# Designing a minibinder for RNA 2',3'-cyclic phosphodiesterase

An arginine reaches out from a strand of the target, offering a positive tip for polar partners and a long stem for nonpolar ones. It lies among other basic residues and hydrophobic patches on an RNA 2',3'-cyclic phosphodiesterase from Bacteria candidate phyla. Every structure and binding effect described here comes from computation, and none has been measured in a laboratory.

Target sequence: MRTFLAVEIPGHIRKKINNFIEEEKSKELPIKWVKFENLHITLKFLAEIDENKKEEIIPVIKELCKKYVRFNMNFVGLGCFPDSRNPRVLWIGVAQGNEILCNIARELEENLVQFGFKKEKRFHAHLTIGRIKKFCKVDDILAKNIDTEIFSVDSIVLFKSKLKPEGPIYQELEKFTLSSSATS

Starting binder, 70 residues: NNSPYFGELTGEQREDMYFLFVDEIKEYKEKGFSKKEIKDALKEHYGSFILPELLKEIVDEAFEEWKKQQ

Computed backbone of the complex, before any changes:
Amino acid sequence: MRTFLAVEIPGHIRKKINNFIEEEKSKELPIKWVKFENLHITLKFLAEIDENKKEEIIPVIKELCKKYVRFNMNFVGLGCFPDSRNPRVLWIGVAQGNEILCNIARELEENLVQFGFKKEKRFHAHLTIGRIKKFCKVDDILAKNIDTEIFSVDSIVLFKSKLKPEGPIYQELEKFTLSSSATS
Amino acid sequence: NNSPYFGELTGEQREDMYFLFVDEIKEYKEKGFSKKEIKDALKEHYGSFILPELLKEIVDEAFEEWKKQQ
């Protein structure tokens, strides 16, 4: 099963982002926009794993998550990958909560390498909103302003990904709750 | 710096390319292009951006997914 670890985005935050997406669709650019239900932050892509591998990593991720207190996040700003000269992916950046996400992502890499997962050297916290099918200029999109209100991140989720003709469908396999408060 | 992102992709970036390639394969197939013609087109469009070995791997995986959807 094809899997990844992610942070879920609350419905009201996703709705604001989706309203932006719907406005940009009127430009009819060759962009496959991410569906409302699929908006998320990827922490680590695990690719194909079997049931045994899933059972092995769950306790490790659970112990990692106990080390983190739930935290606040918001989204600010637009960007693209790799850069605006030949963009392939459009994303919204993380402002509040960015350092904590980076720390969680780094620890996931360090703790999961023992199971044969490729260690990623860099992590950039972002929310993918669209994938660009063929060259088009996105400078006008990138110049726009988008931000969201602050929301709480209370958990990390292990998702299964299935690709259907209409796009990816994500199914929750496991949810890992962060700590409710720091211990003194 | 505007250096091309040539070489390794993160796992997520690789997945992004995989999704795009499945869609492109579907569009090319609807227009009647052969597997060879599609592979050659993807190599031409992305070969300066993605390492050849990685590109082949992603394209092969995307074709397998397209076949499963048929």

The binder lays its first helix across the site, flanked by loops and two more helices. All substitutions are in the binder. Each mutant is built from and compared with the reference, the best design so far, which is initially the starting binder.

## Mutant 1: E65R

Q: What does E65R, a charge reversal in helix 3, do?

A: It scores far below the reference. E65 rests against target L163, whereas the mutant has no reliable modelled placement. Extra positive charge may suit this basic site poorly.

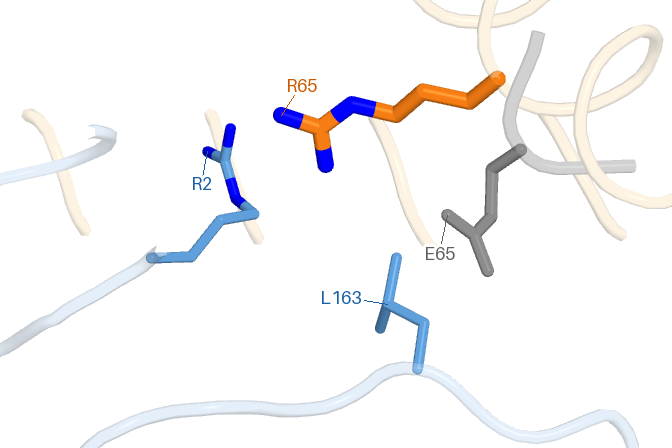
E65R near target R2 and L163, with the old side chain gray, the new one orange and target residues blue. In every panel, a dashed line is a polar contact in that particular model; the description keeps to bonds found in a majority of the models.

## Mutant 2: F19W

Q: How does F19W, a larger aromatic in helix 1, fare?

A: It is expected to hurt binding greatly. F19 nestles among target R131, L163 and P168, and with tryptophan no dependable complex emerges. The space may be too small for a double ring.

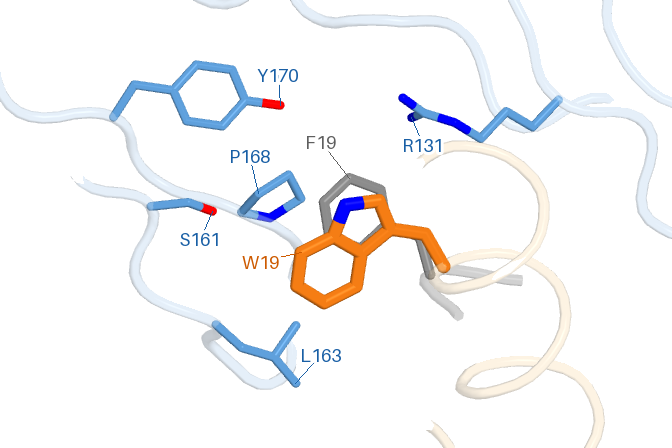
F19W with target R131, S161, L163, P168 and Y170.

## Mutant 3: L20Y

Q: What follows from L20Y in helix 1?

A: The mutant scores far below the reference. L20 lies against target R131, I132 and K133, but the tyrosine version cannot be placed with confidence. A longer, rigid side chain probably fits this surface badly.

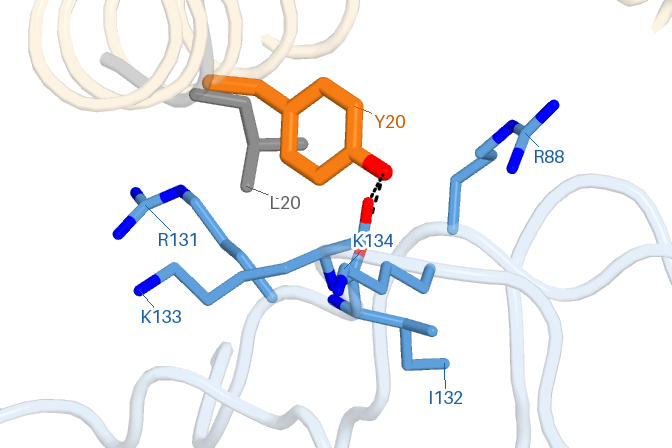
L20Y with target R88, R131, I132, K133 and K134.

## Mutant 4: E8D/Q13E/E15D/E24R

Q: What is the joint effect of E8D/Q13E/E15D/E24R, in the opening loop and helix 1?

A: Together they are expected to hurt severely, and the binding arrangement becomes uncertain. In the reference, binder E8 and E24 only graze target K118 and K133, respectively. Q13 meets target F81, while E15 touches target F45 and forms a salt bridge with target R2. Shortening E15 could strain that bridge, but no substitution can be singled out.

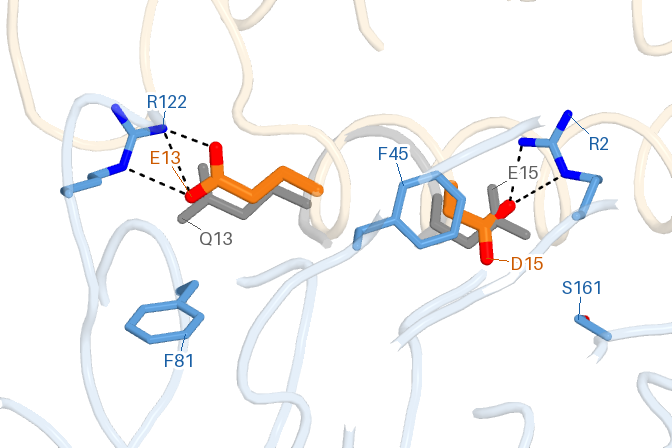
E15D and Q13E with target R2, F45, F81, R122 and S161.

## Mutant 5: Q13Y

Q: What happens with Q13Y in helix 1?

A: It scores below the reference. Q13 rests on target F81, but tyrosine only brushes target R88, and the binder shifts. Its N-terminal residues gain contacts with target F81 and P82, while Y5 leaves target P82. Binder G11 and E12 lose their hydrogen bonds to target E120 and H126, suggesting that the ring displaces the start of the helix.

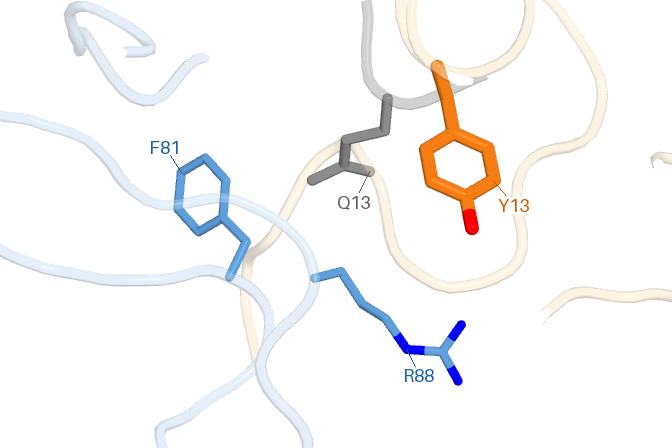
Q13Y with target F81 and R88.

## Mutant 6: R14K

Q: How does R14K, exchanging basic residues in helix 1, compare?

A: The two score about level, so the reference stays. R14 sits near the like charge of target R2, and lysine makes no lasting contact. Relieving that proximity brings no evident gain.

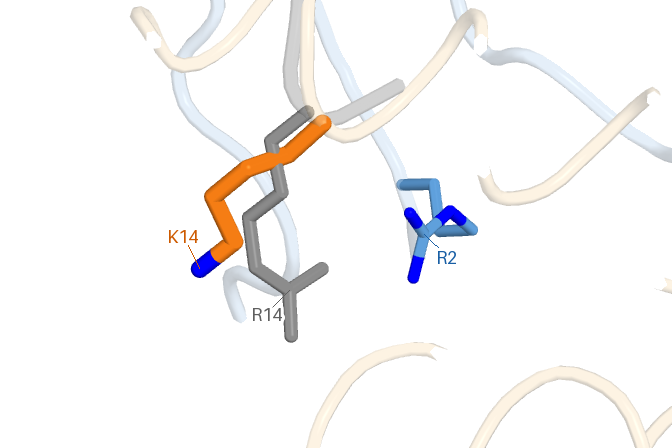
R14K with target R2.

## Mutant 7: F6N

Q: What comes of F6N in the opening loop?

A: It scores above the reference and takes its place. Neither side chain holds a steady target contact. Elsewhere, binder E8 gains a salt bridge to target K121 and binder Y5 loses contact with target P82, so the benefit may come from a rearranged loop.

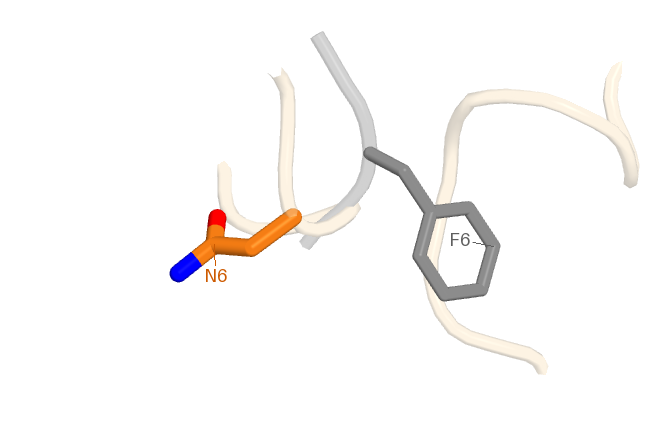
F6N, with the old binder laid onto the new pose and no target residue near enough to draw.

## Mutant 8: D16Q

Q: What is the effect of D16Q, which removes a charge from helix 1?

A: Little change in binding is expected, and the substitution is not kept. Both residues touch target V89. Glutamine replaces the salt bridge to target R131 with hydrogen bonds to R131 and T128, while binder L20 gains contact with target R88. Neutral polar contacts seem to compensate for the lost charge.

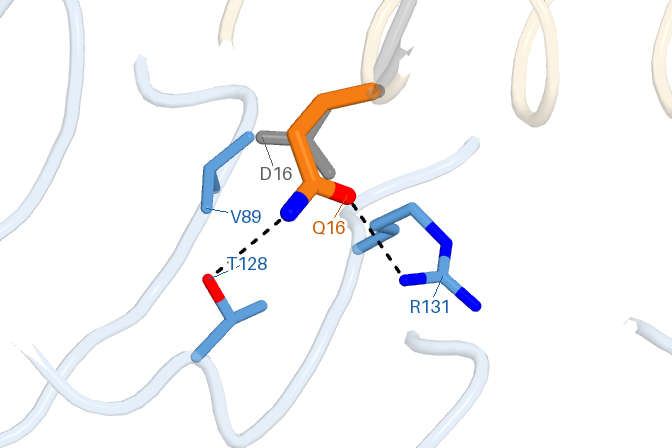
D16Q with target V89, T128 and R131.

## Mutant 9: D23T

Q: Where does D23T, further along helix 1, leave the design?

A: It is expected to hurt. D23 forms a salt bridge with target K32, whereas threonine simply leans on target K133. Binder Y5 gains contact and a backbone hydrogen bond with target P82, but binder E65 loses target L163. The missing charge pair is a plausible cause.

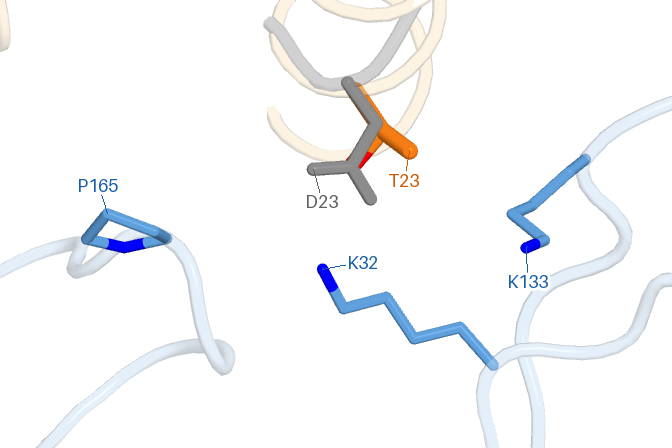
D23T with target K32, K133 and P165.

## Mutant 10: F33K

Q: What does F33K do in the loop after helix 1?

A: It is expected to help, and this mutant becomes the reference. Neither residue engages the target steadily, so the contacts do not explain the gain.

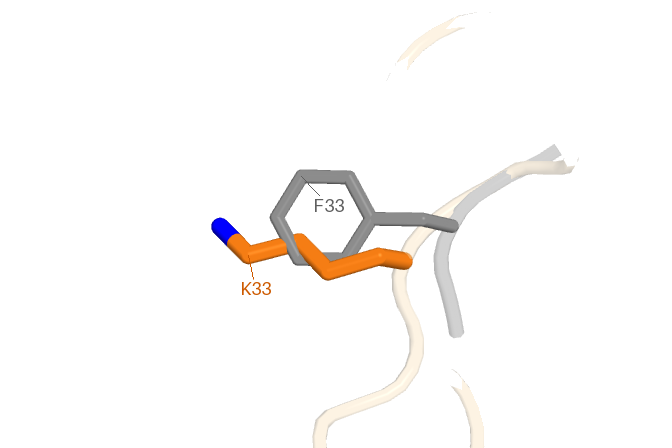
F33K, with no target residue near enough to draw.

## Mutant 11: R14F

Q: How does R14F, an aromatic substitution in helix 1, perform?

A: It scores far below the reference. Although it removes a positive charge near target R2, no trustworthy placement remains. Since lysine is tolerated, this position may need a flexible, polar side chain.

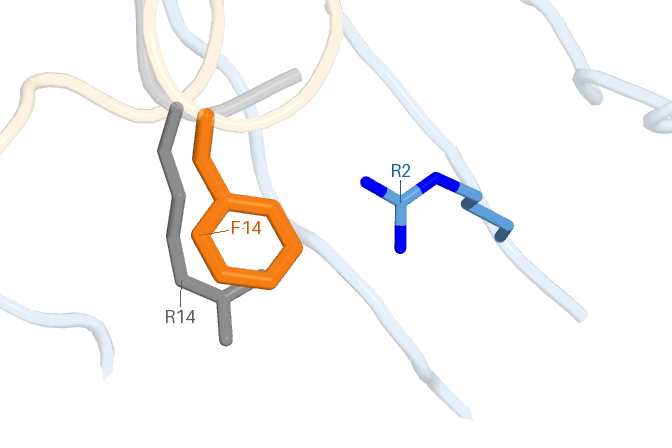
R14F with target R2.

## Mutant 12: D16Q

Q: What does D16Q do now that F33K is present?

A: It again scores on a par with the reference and is set aside. Contact with target V89 persists, and the salt bridge to target R131 becomes a hydrogen bond, this time without one to target T128.

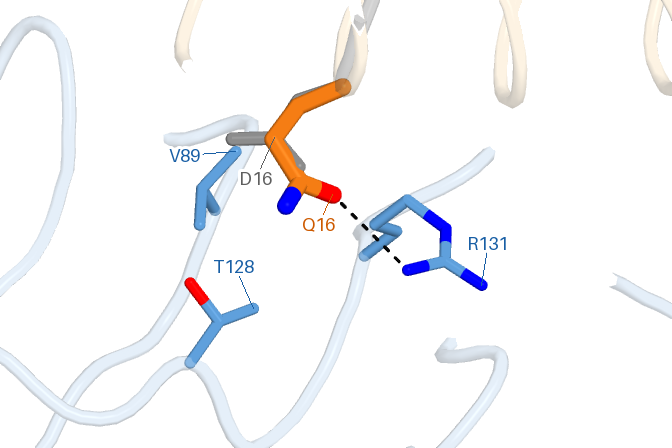
D16Q with target V89, T128 and R131.

## Mutant 13: E27D

Q: What results from E27D, a shorter acid in helix 1?

A: It is expected neither to help nor to hurt, so E27 stays. Both acids form a salt bridge with target K133, whose flexible side chain can presumably reach either.

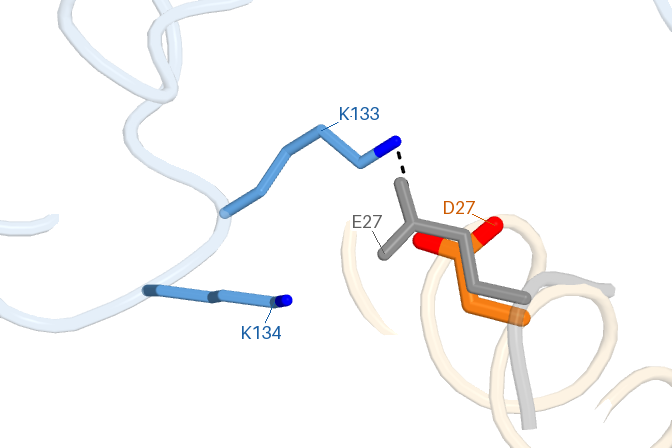
E27D with target K133 and K134.

## Mutant 14: F49D

Q: What happens with F49D in the loop after helix 2?

A: The mutant scores far below the reference. F49 covers target F81, P82 and R88; aspartate instead makes a hydrogen bond to target N86 and a salt bridge to R88. Binder P4 and H45 gain contacts, but binder L9, Q13 and M17 all lose target F81. The new polar links apparently cannot replace this nonpolar cluster.

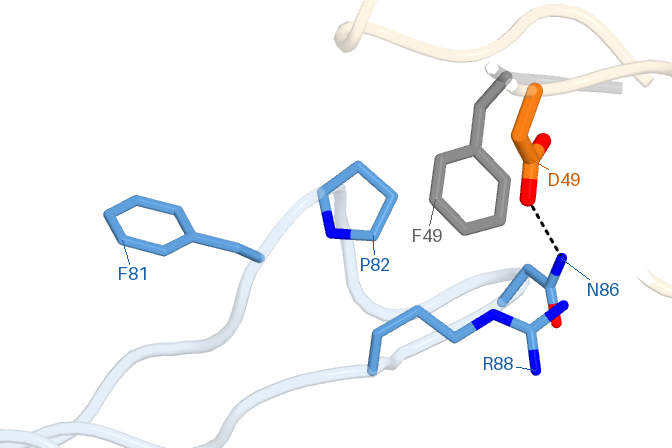
F49D with target F81, P82, N86 and R88.

## Mutant 15: Y5F

Q: How does Y5F, removing a hydroxyl in the opening loop, compare?

A: It scores much like the reference and is not carried forward. In the current reference, Y5 touches target F81 and P82 and hydrogen-bonds to the P82 backbone. Phenylalanine holds none of these contacts, while binder N1 reaches target R122. The Y5 contacts appear dispensable.

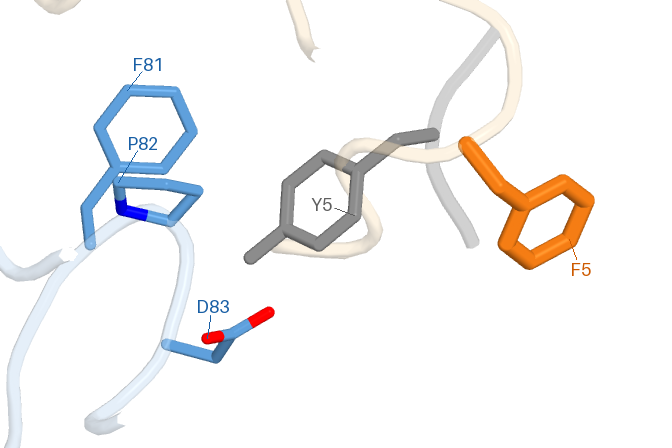
Y5F with target F81, P82 and D83.

## Mutant 16: F19E

Q: What does F19E, which adds an acid to helix 1, bring?

A: It is expected to hurt badly. Glutamate keeps the phenylalanine's contacts with target L163 and P168 but loses target R131, despite its opposite charge. Binder H45 gains a backbone hydrogen bond to target R88, while binder D16, M17 and L20 lose packing against target V89, F81 and R131, respectively. Position 19 seems to need a nonpolar group of suitable size.

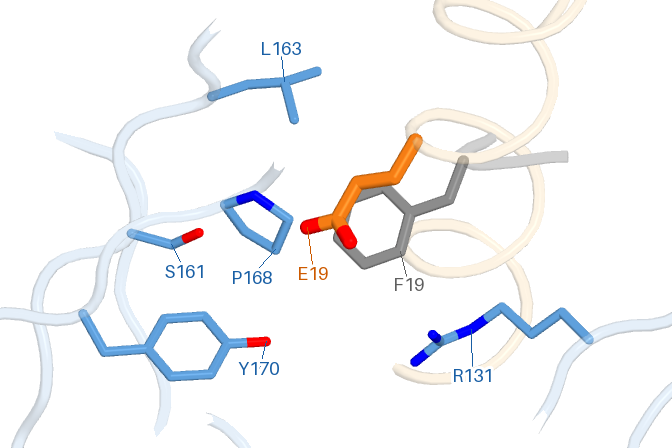
F19E with target R131, S161, L163, P168 and Y170.

## Mutant 17: D16Q/M17I/F19I/H45D

Q: How does D16Q/M17I/F19I/H45D, spanning helices 1 and 2, fare?

A: It scores above the reference, and all four substitutions are kept. Binder Q16 retains target V89 and trades the R131 salt bridge for a hydrogen bond. I17 only skims target F81 and R88, where methionine rested on F81. I19 keeps target R131 and L163 but lets go of P168.

Binder D45 makes a backbone hydrogen bond to target N86, where histidine only grazed N86 and R88, and binder E24 settles against target K133. D16Q alone is neutral, so the gain probably involves the others, though none can be credited individually.

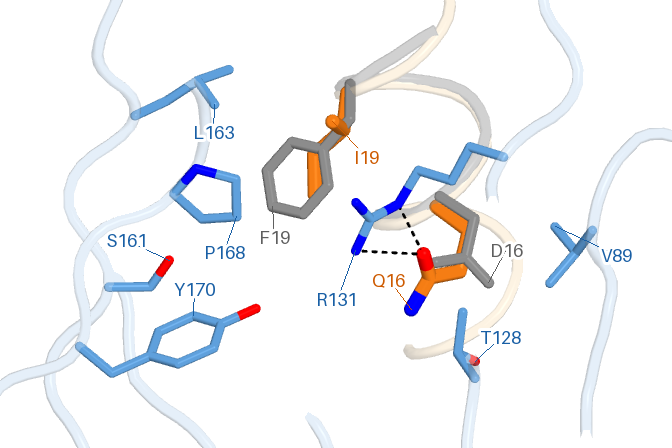
F19I and D16Q with target V89, T128, R131, S161, L163, P168 and Y170.

## Mutant 18: F49L

Q: What comes of F49L, an aliphatic residue in the loop after helix 2?

A: It is expected to hurt, and F49 stays. Leucine keeps target P82 but loses F81 and R88, and binder D45 loses its hydrogen bond to target N86. Together with F49D, this suggests that the patch needs a broad nonpolar face.

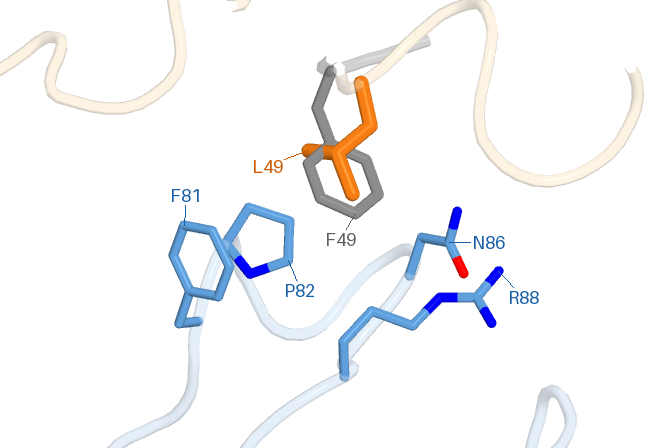
F49L with target F81, P82, N86 and R88.

## What this target wants

The best design is mutant 17, carrying F6N/D16Q/M17I/F19I/F33K/H45D. It scores far above the starting binder, and its interface is predicted with confidence.

Final sequence: NNSPYNGELTGEQREQIYILFVDEIKEYKEKGKSKKEIKDALKEDYGSFILPELLKEIVDEAFEEWKKQQ

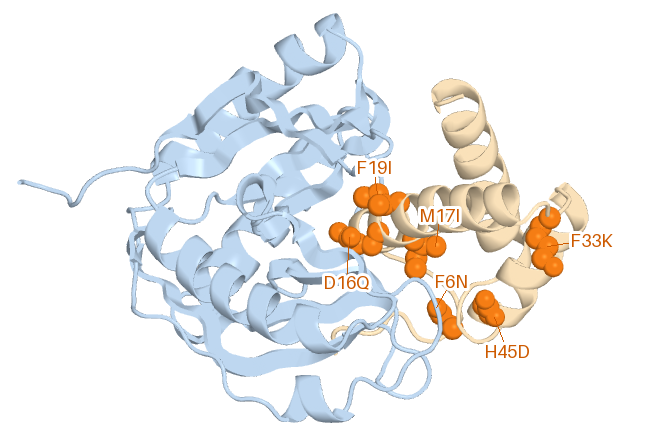
The final complex, with the target pale blue, the binder pale orange and side chains that differ from the start as orange spheres.

The predictions favor nonpolar residues of the right size at the center: phenylalanine or, in the combination tested, isoleucine at binder position 19 against target R131 and L163, with leucine beside it at 20. Binder position 49 does best with phenylalanine over target F81, P82 and R88.

Around these, they favor an acid at binder position 23 for target K32, either acid at 27 for target K133, and aspartate or glutamine at 16 for target R131. Binder E15 and E61 pair with target R2, and Y18 and V22 cover target L163, though none is tested alone.

The predictions argue against tryptophan or glutamate at binder position 19, tyrosine at 13 or 20, phenylalanine at 14, arginine at 65, and aspartate or leucine at 49. Even on this basic surface, they favor keeping the nonpolar packing over trading it for an acid.